# Fitting a nanobody to a pentapeptide repeat protein

How does a binder grip a surface made mostly of loops, where charged and polar side chains mingle with hydrophobic ones? Buried polar groups need partners to replace water, while nonpolar groups need a close fit. This site, on an archaeal pentapeptide repeat-containing protein, poses both problems.

The target, possibly one domain of that protein: MVLSGSATDEEETPLDYSYQNKKGVLLRRGNHPRSNFKRAILDDADLTEGNFVESNFNRASMVGIDLMKSAFDGSDFRGADLRKARLNLSNFNNCQFKGADIRGIRGRYAIWQGSDWWNAKLDDDLAKALAKKWPRPKDD

The starting nanobody: EVQLQASGGGLVQAGGSLRLSCAASRSLFDFMLMGWYRQAPGKQRELVASISIYGYPYYPDSVKGRFAISRDNAENTVYLQMNSLKPEDTAVYYCNTIDFEAEEFWGQGTQVTVSS

Structure prediction before any mutation:
Amino acid sequence: MVLSGSATDEEETPLDYSYQNKKGVLLRRGNHPRSNFKRAILDDADLTEGNFVESNFNRASMVGIDLMKSAFDGSDFRGADLRKARLNLSNFNNCQFKGADIRGIRGRYAIWQGSDWWNAKLDDDLAKALAKKWPRPKDD
Amino acid sequence: EVQLQASGGGLVQAGGSLRLSCAASRSLFDFMLMGWYRQAPGKQRELVASISIYGYPYYPDSVKGRFAISRDNAENTVYLQMNSLKPEDTAVYYCNTIDFEAEEFWGQGTQVTVSS
């Protein structure tokens, strides 16, 4: 291995864990864009500091999952159960959240540009905070 | 206070290339996220590239394979390399960032015009 520490030097390794029980799986610093986690059980998993852009989390169970400092841009979270997830410092640009449950998340400094967070189930205080910084576009 | 200056726009024929630059007034170590956005007349501003805190880029389908975002921390500059340009890419392009205090900063835009 060359002594480079850059995450962008690693080979992309899309995963297919669809419909599988991967509770607590450790994927920290993984380079897994375009992965399929549809209906996976990812409760309490560690996906921190990784690349999961354009991945499918449709209807996944993600209770207590740690997503901190990771990229999820362009991903599908429709119907996913994200209750109590940690989303801090993660990118959720252009994600879909219709039917997702994001109650109890910790999301300080998460980026929501172009995501339809208002279509998720969420706490009132979170909705007010997101509406202030990431307002729903009138034409969307 | 952070100031961002986007530059490098201009007029180019379809199929051509441009490289946009976004210079920051402070060290890029002060920033967590950098992104490029564009706004065509009568349309809402849209994301065209972003880069995560760990260096993972993202591109929407409309530009994937044609645009590349990169950072140069030594020059406090973020770049957007735009290749295979189409008339649909005509817009004012903006860069932005967010710092550790959660303050969002936007640069002044640079016009890109792609003729057929």

Numbering is sequential along each chain and follows no antibody scheme. Every verdict on binding comes from a predicted interface, so structures and outcomes alike are computed, not measured. Each round mutates the baseline, the best nanobody so far.

## Round 1: S50R

In CDR2, S50 hydrogen-bonds to target D73. Does arginine suit that acid better?

The variant ranks lower and has no reliable pose. Despite its complementary charge, arginine may be too long for this space.

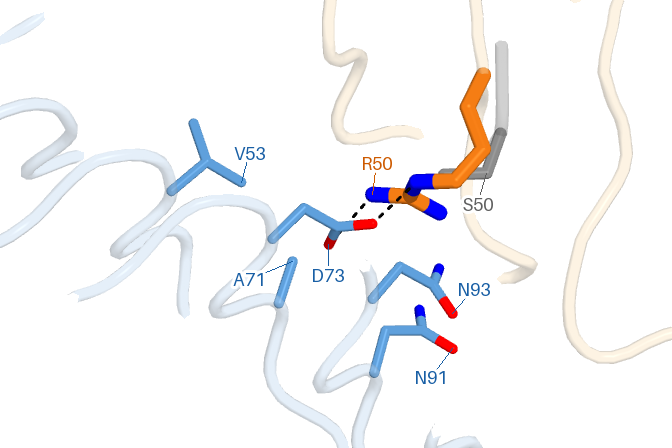
S50R near target D73, N91 and N93, with the old side chain gray, the new one orange and target residues blue. Dashes in these pictures mark polar contacts in a single prediction; only those that persist from model to model count as bonds in the text.

## Round 2: Y56L

Y56 in CDR2 rests against target A7, G50 and N51. Can leucine stand in?

Leucine is predicted to diminish binding sharply. No dependable pose emerges, but the flat ring or its hydroxyl may matter.

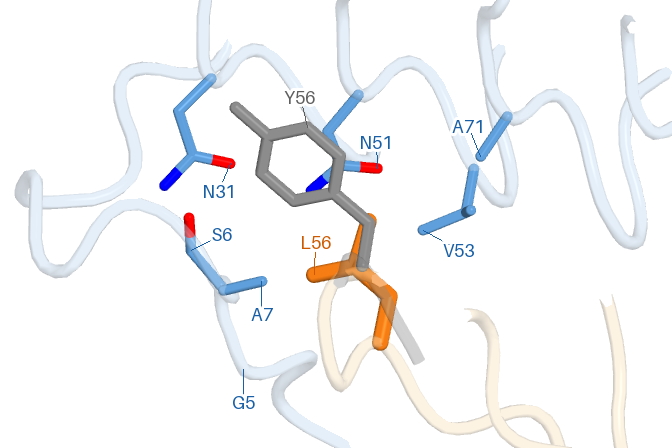
Y56L beside target A7, N31 and N51.

## Round 3: L33T, Y58F, A102Y

L33 in CDR1 meets target I111, Y58 in CDR2 covers target V53, E54, D73 and G74, and A102 in CDR3 grazes target K133. What if all three change?

The combination underperforms badly in silico. With its placement uncertain, no single mutation can be blamed.

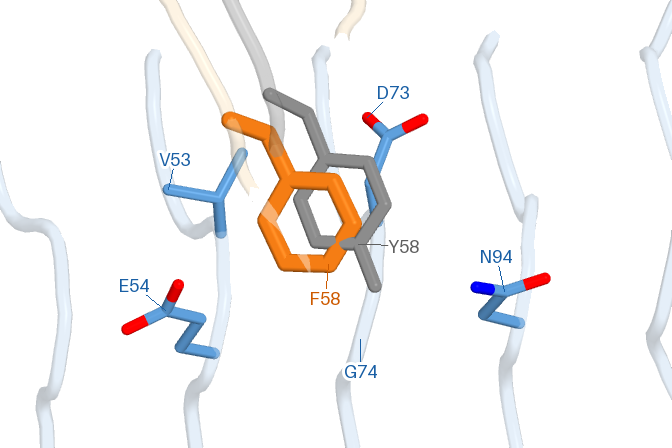
Y58F among target V53, E54, D73 and G74.

## Round 4: L33N

Can asparagine, similar in size but polar, replace L33 against target I111?

It is expected to reduce affinity. The pose is unresolved, though an amide plausibly makes a poorer neighbor for isoleucine in this baseline.

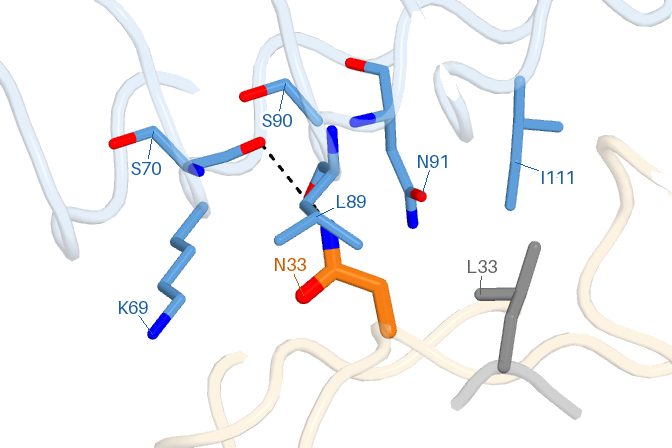
L33N near target L89, N91 and I111.

## Round 5: M32K, L33H, A102Y

In CDR1, M32 leans on target L89 and L33 on target I111, while A102 brushes target K133. How do lysine, histidine and tyrosine fare?

Together they rank lower, without a trustworthy pose. Polar groups facing hydrophobic partners could be responsible, as could tyrosine's bulk.

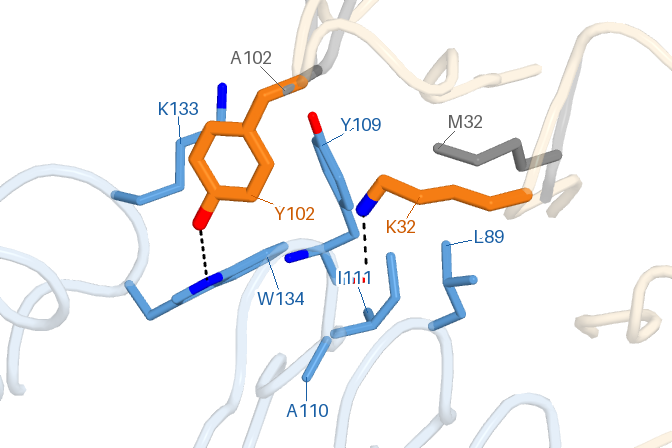
A102Y and M32K with target L89, Y109, I111 and K133.

## Round 6: Y56N

Could a small amide serve where Y56 meets target A7, G50 and N51?

Predicted binding diminishes steeply, and the complex cannot be placed with confidence. Since leucine also falls short, tyrosine's shape may count for more than polarity alone.

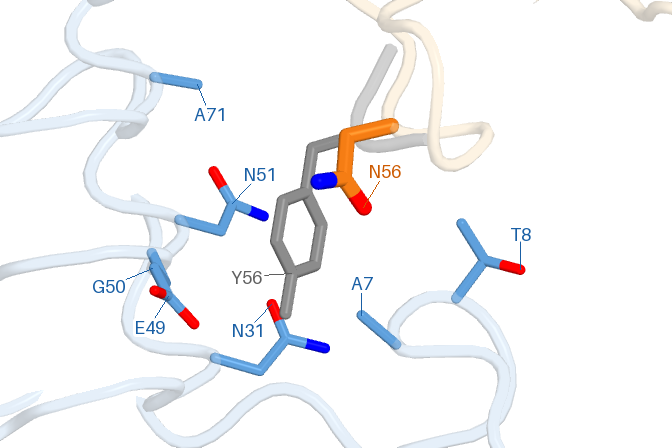
Y56N laid onto the earlier design's pose, near target A7, G50 and N51.

## Round 7: S52P, G55K, Y58F

Within CDR2, S52 skims target A71 and N91, G55 skims target T8, and Y58 lies across target V53, E54, D73 and G74. What does changing all three do?

The design ranks far lower, and no clear pose explains why. Adding proline and removing glycine might distort the loop.

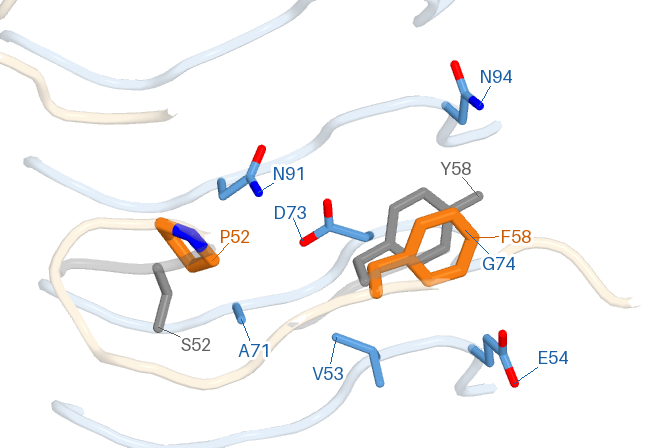
Y58F and S52P with target V53, E54, A71 and D73.

## Round 8: A102N

A102 only just reaches target K133. What does asparagine make of that position?

It underperforms in silico. No reliable contacts are available to explain the loss.

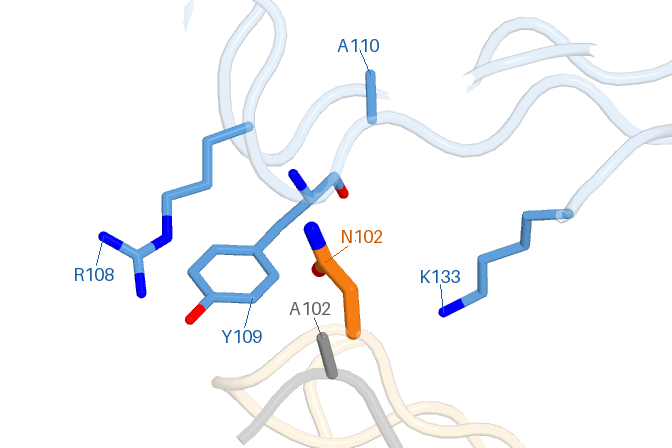
A102N laid onto the earlier design's pose, near target Y109 and K133.

## Round 9: Y56Q, Y58F, F100L

Y56 and Y58 lie on the target loops around N51 and D73, and F100 in CDR3 grazes target Y109. Will smaller side chains do?

They are expected to reduce affinity greatly. The pose is uncertain, and although the result fits the earlier losses at Y56, the other mutations may contribute.

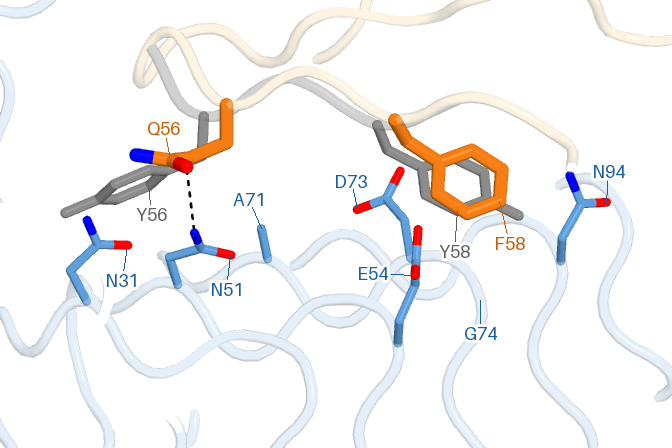
Y58F and Y56Q beside target N51, E54 and D73.

## Round 10: L33R, Y54G, I98V

L33 and CDR3's I98 share target I111. Y54 in CDR2 contacts target K69 and hydrogen-bonds to target E49. What follows from adding a charge and trimming two side chains?

The variant ranks far lower, with no convincing pose. Lost packing is a plausible cause.

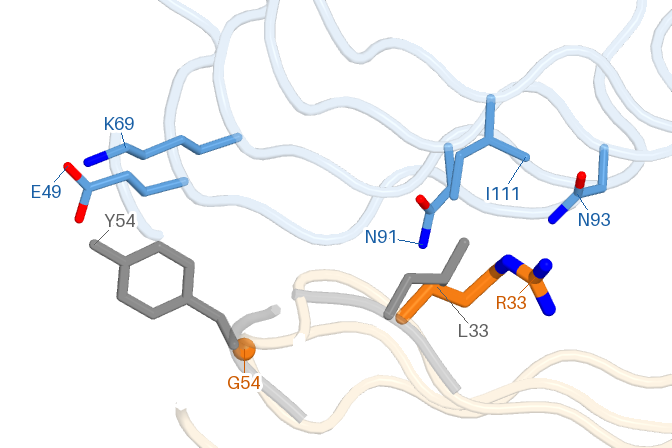
L33R and Y54G with target E49, K69 and I111.

## Round 11: E101Y

E101 in CDR3 lightly touches target Y109. Would one tyrosine suit another?

The mutation is predicted to diminish binding. Without a settled pose, the reason stays open, and the starting nanobody is still the baseline.

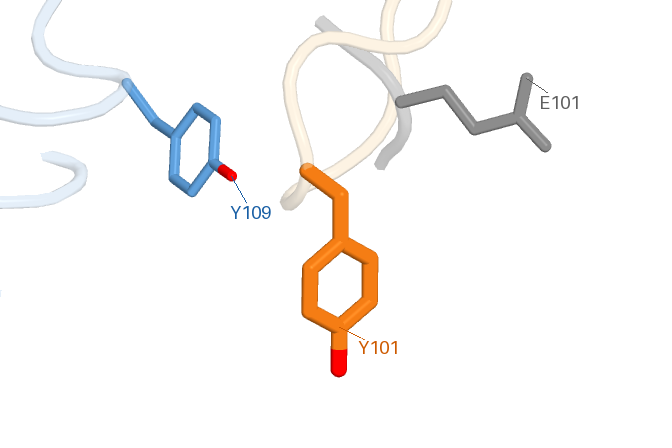
E101Y near target Y109.

## Round 12: I51L

I51 in CDR2 makes only glancing contact with target N91. Does moving its side-chain branch matter?

This variant outperforms the baseline in silico, so I51L is carried forward. L51 stays marginal to the interface, but L33 gains contact with target L89, suggesting an indirect effect on how the binder's loops sit.

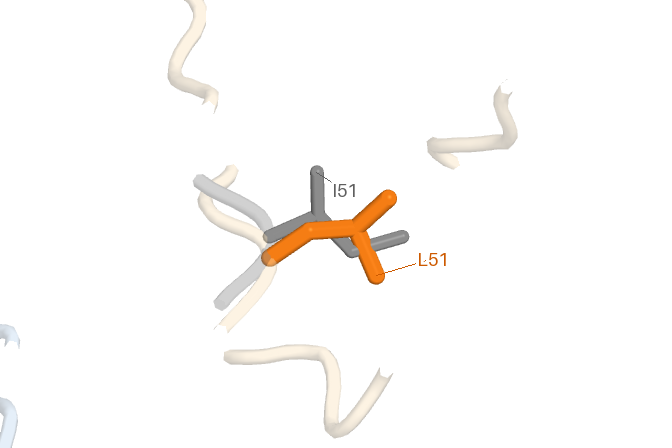
I51L, with no target residue close enough to be drawn.

## Round 13: M32I, G55D, A102V

In this baseline, M32 has no steady partner and G55 grazes target T8. A102 rests on target Y109, with a backbone hydrogen bond to target K133. What do two branched side chains and an acid bring?

They are expected to enhance affinity, and all three join the baseline. The pose shifts: V102 keeps alanine's contacts and adds target W134, I32 brushes target L89 and I111, and D55 has no steady partner. F100 takes over from L33 against target L89. Better hydrophobic packing may explain the gain, though no mutation is isolated.

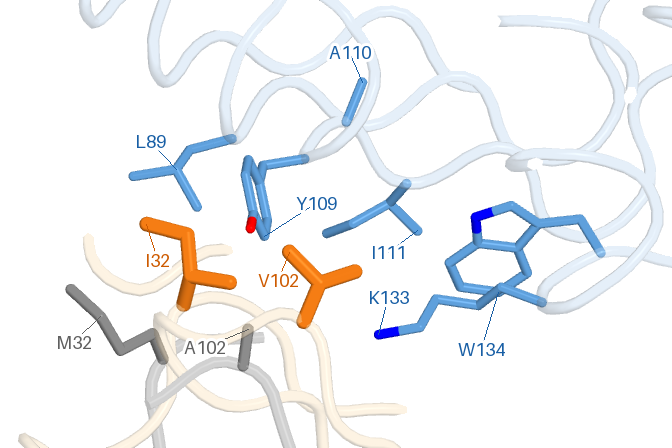
A102V and M32I near target L89, Y109 and W134, with the old binder laid onto the new pose.

## Round 14: F100I

F100 now presses against target L89. Can isoleucine do that job?

The design ranks lower. I100 scarcely reaches target L89, and L33 loses a contact with target N91. I32 settles against target L89 and I111, and Y54 hydrogen-bonds to target E49, but these gains apparently cannot replace the ring's reach.

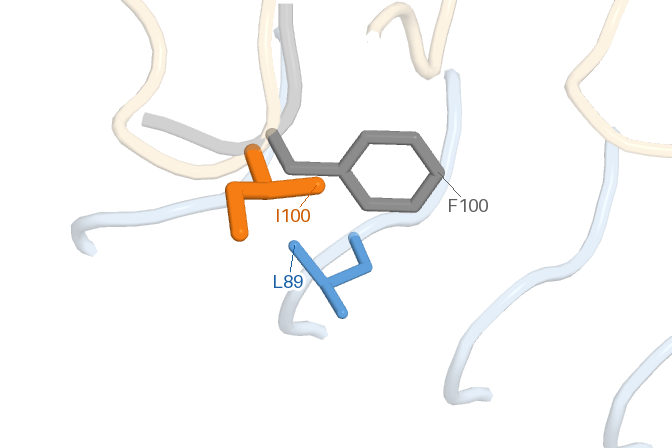
F100I beside target L89.

## Round 15: L33N, Y54L, N96K

L33 contacts target N91 and I111, Y54 contacts target E49, and N96 in CDR3 skims target Q113. How does replacing this trio turn out?

It ranks about level, so the baseline stays. N33 still meets target I111, L54 still meets target E49, and K96 remains peripheral. New packing by I32 on target L89 and I111, and by I53 on target K69, may offset losing S50's bond to target D73 and E104's contact with target W134.

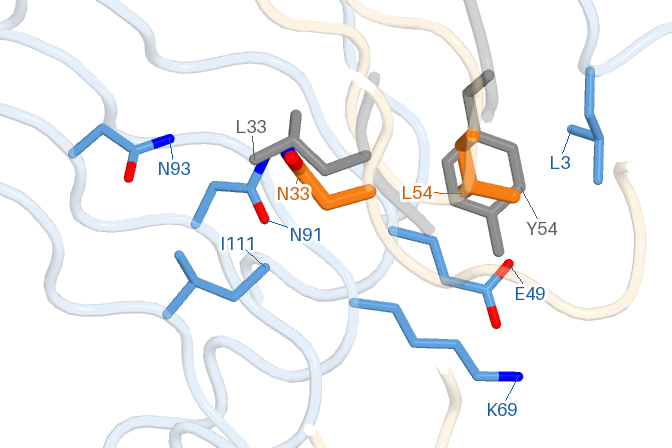
Y54L and L33N with target E49, K69, N91 and I111.

## Round 16: Y54L, Y56F, V102A

Y54 meets target E49, Y56 lies on target N31, G50 and N51, and V102 engages target Y109, K133 and W134. What happens when each is pared down?

The set underperforms heavily in silico. L54 keeps its partner, F56 trades target N31 for A71, and L47 leaves target N93. A102 loses valine's packing and backbone bond, although I98 picks up target W134, E101 bonds to target K133 and I32 meets target I111. Y54L appeared in a neutral combination, so Y56F and V102A seem the likelier causes.

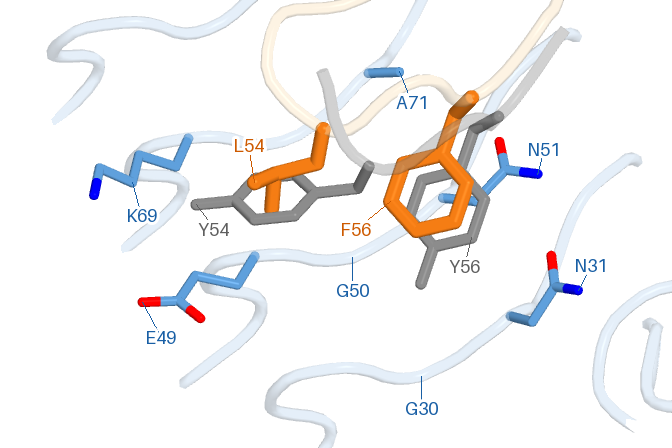
Y56F and Y54L near target N31, E49, G50 and N51.

## What this target asks of a binder

The best design carries M32I, I51L, G55D and A102V: EVQLQASGGGLVQAGGSLRLSCAASRSLFDFILMGWYRQAPGKQRELVASLSIYDYPYYPDSVKGRFAISRDNAENTVYLQMNSLKPEDTAVYYCNTIDFEVEEFWGQGTQVTVSS

It ranks far higher than the start, and its predicted interface is moderately confident.

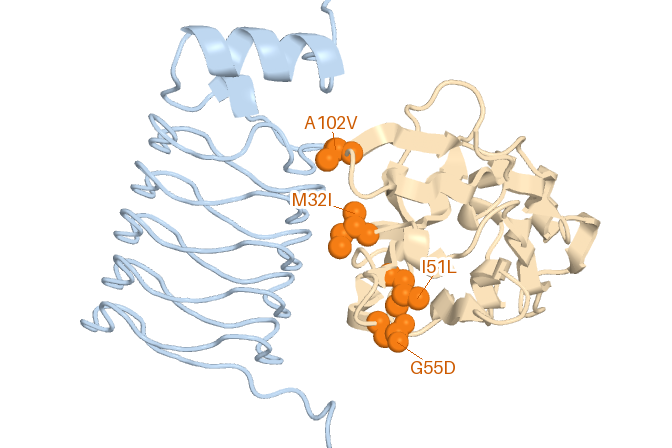
The final complex, with the target pale blue, the binder pale orange and side chains that differ from the start as orange spheres.

Against the target's polar loops, the predictions favor a small hydrogen-bonding residue at binder position 50, facing target D73, and tyrosine at 56, over target N31, G50 and N51. Y58 covers the neighboring patch, though it is never mutated alone. The framework helps too: Y37 hydrogen-bonds to target N93 and Q113, and K64 pairs with target E54.

On the hydrophobic patch, they favor nonpolar partners: L33 and I98 for target I111, F100's ring for target L89, and V102 for target Y109 and W134. Nearby, E103 forms a salt bridge with target K133, and E104 hydrogen-bonds to target Q113. L51 is favored in its own right, whereas I32, D55 and V102 are supported only as a group.

The predictions argue against arginine at binder position 50, leucine or asparagine at 56, isoleucine at 100, tyrosine at 101 and asparagine at 102. Asparagine at 33 is disfavored alone, though tolerated in one later combination.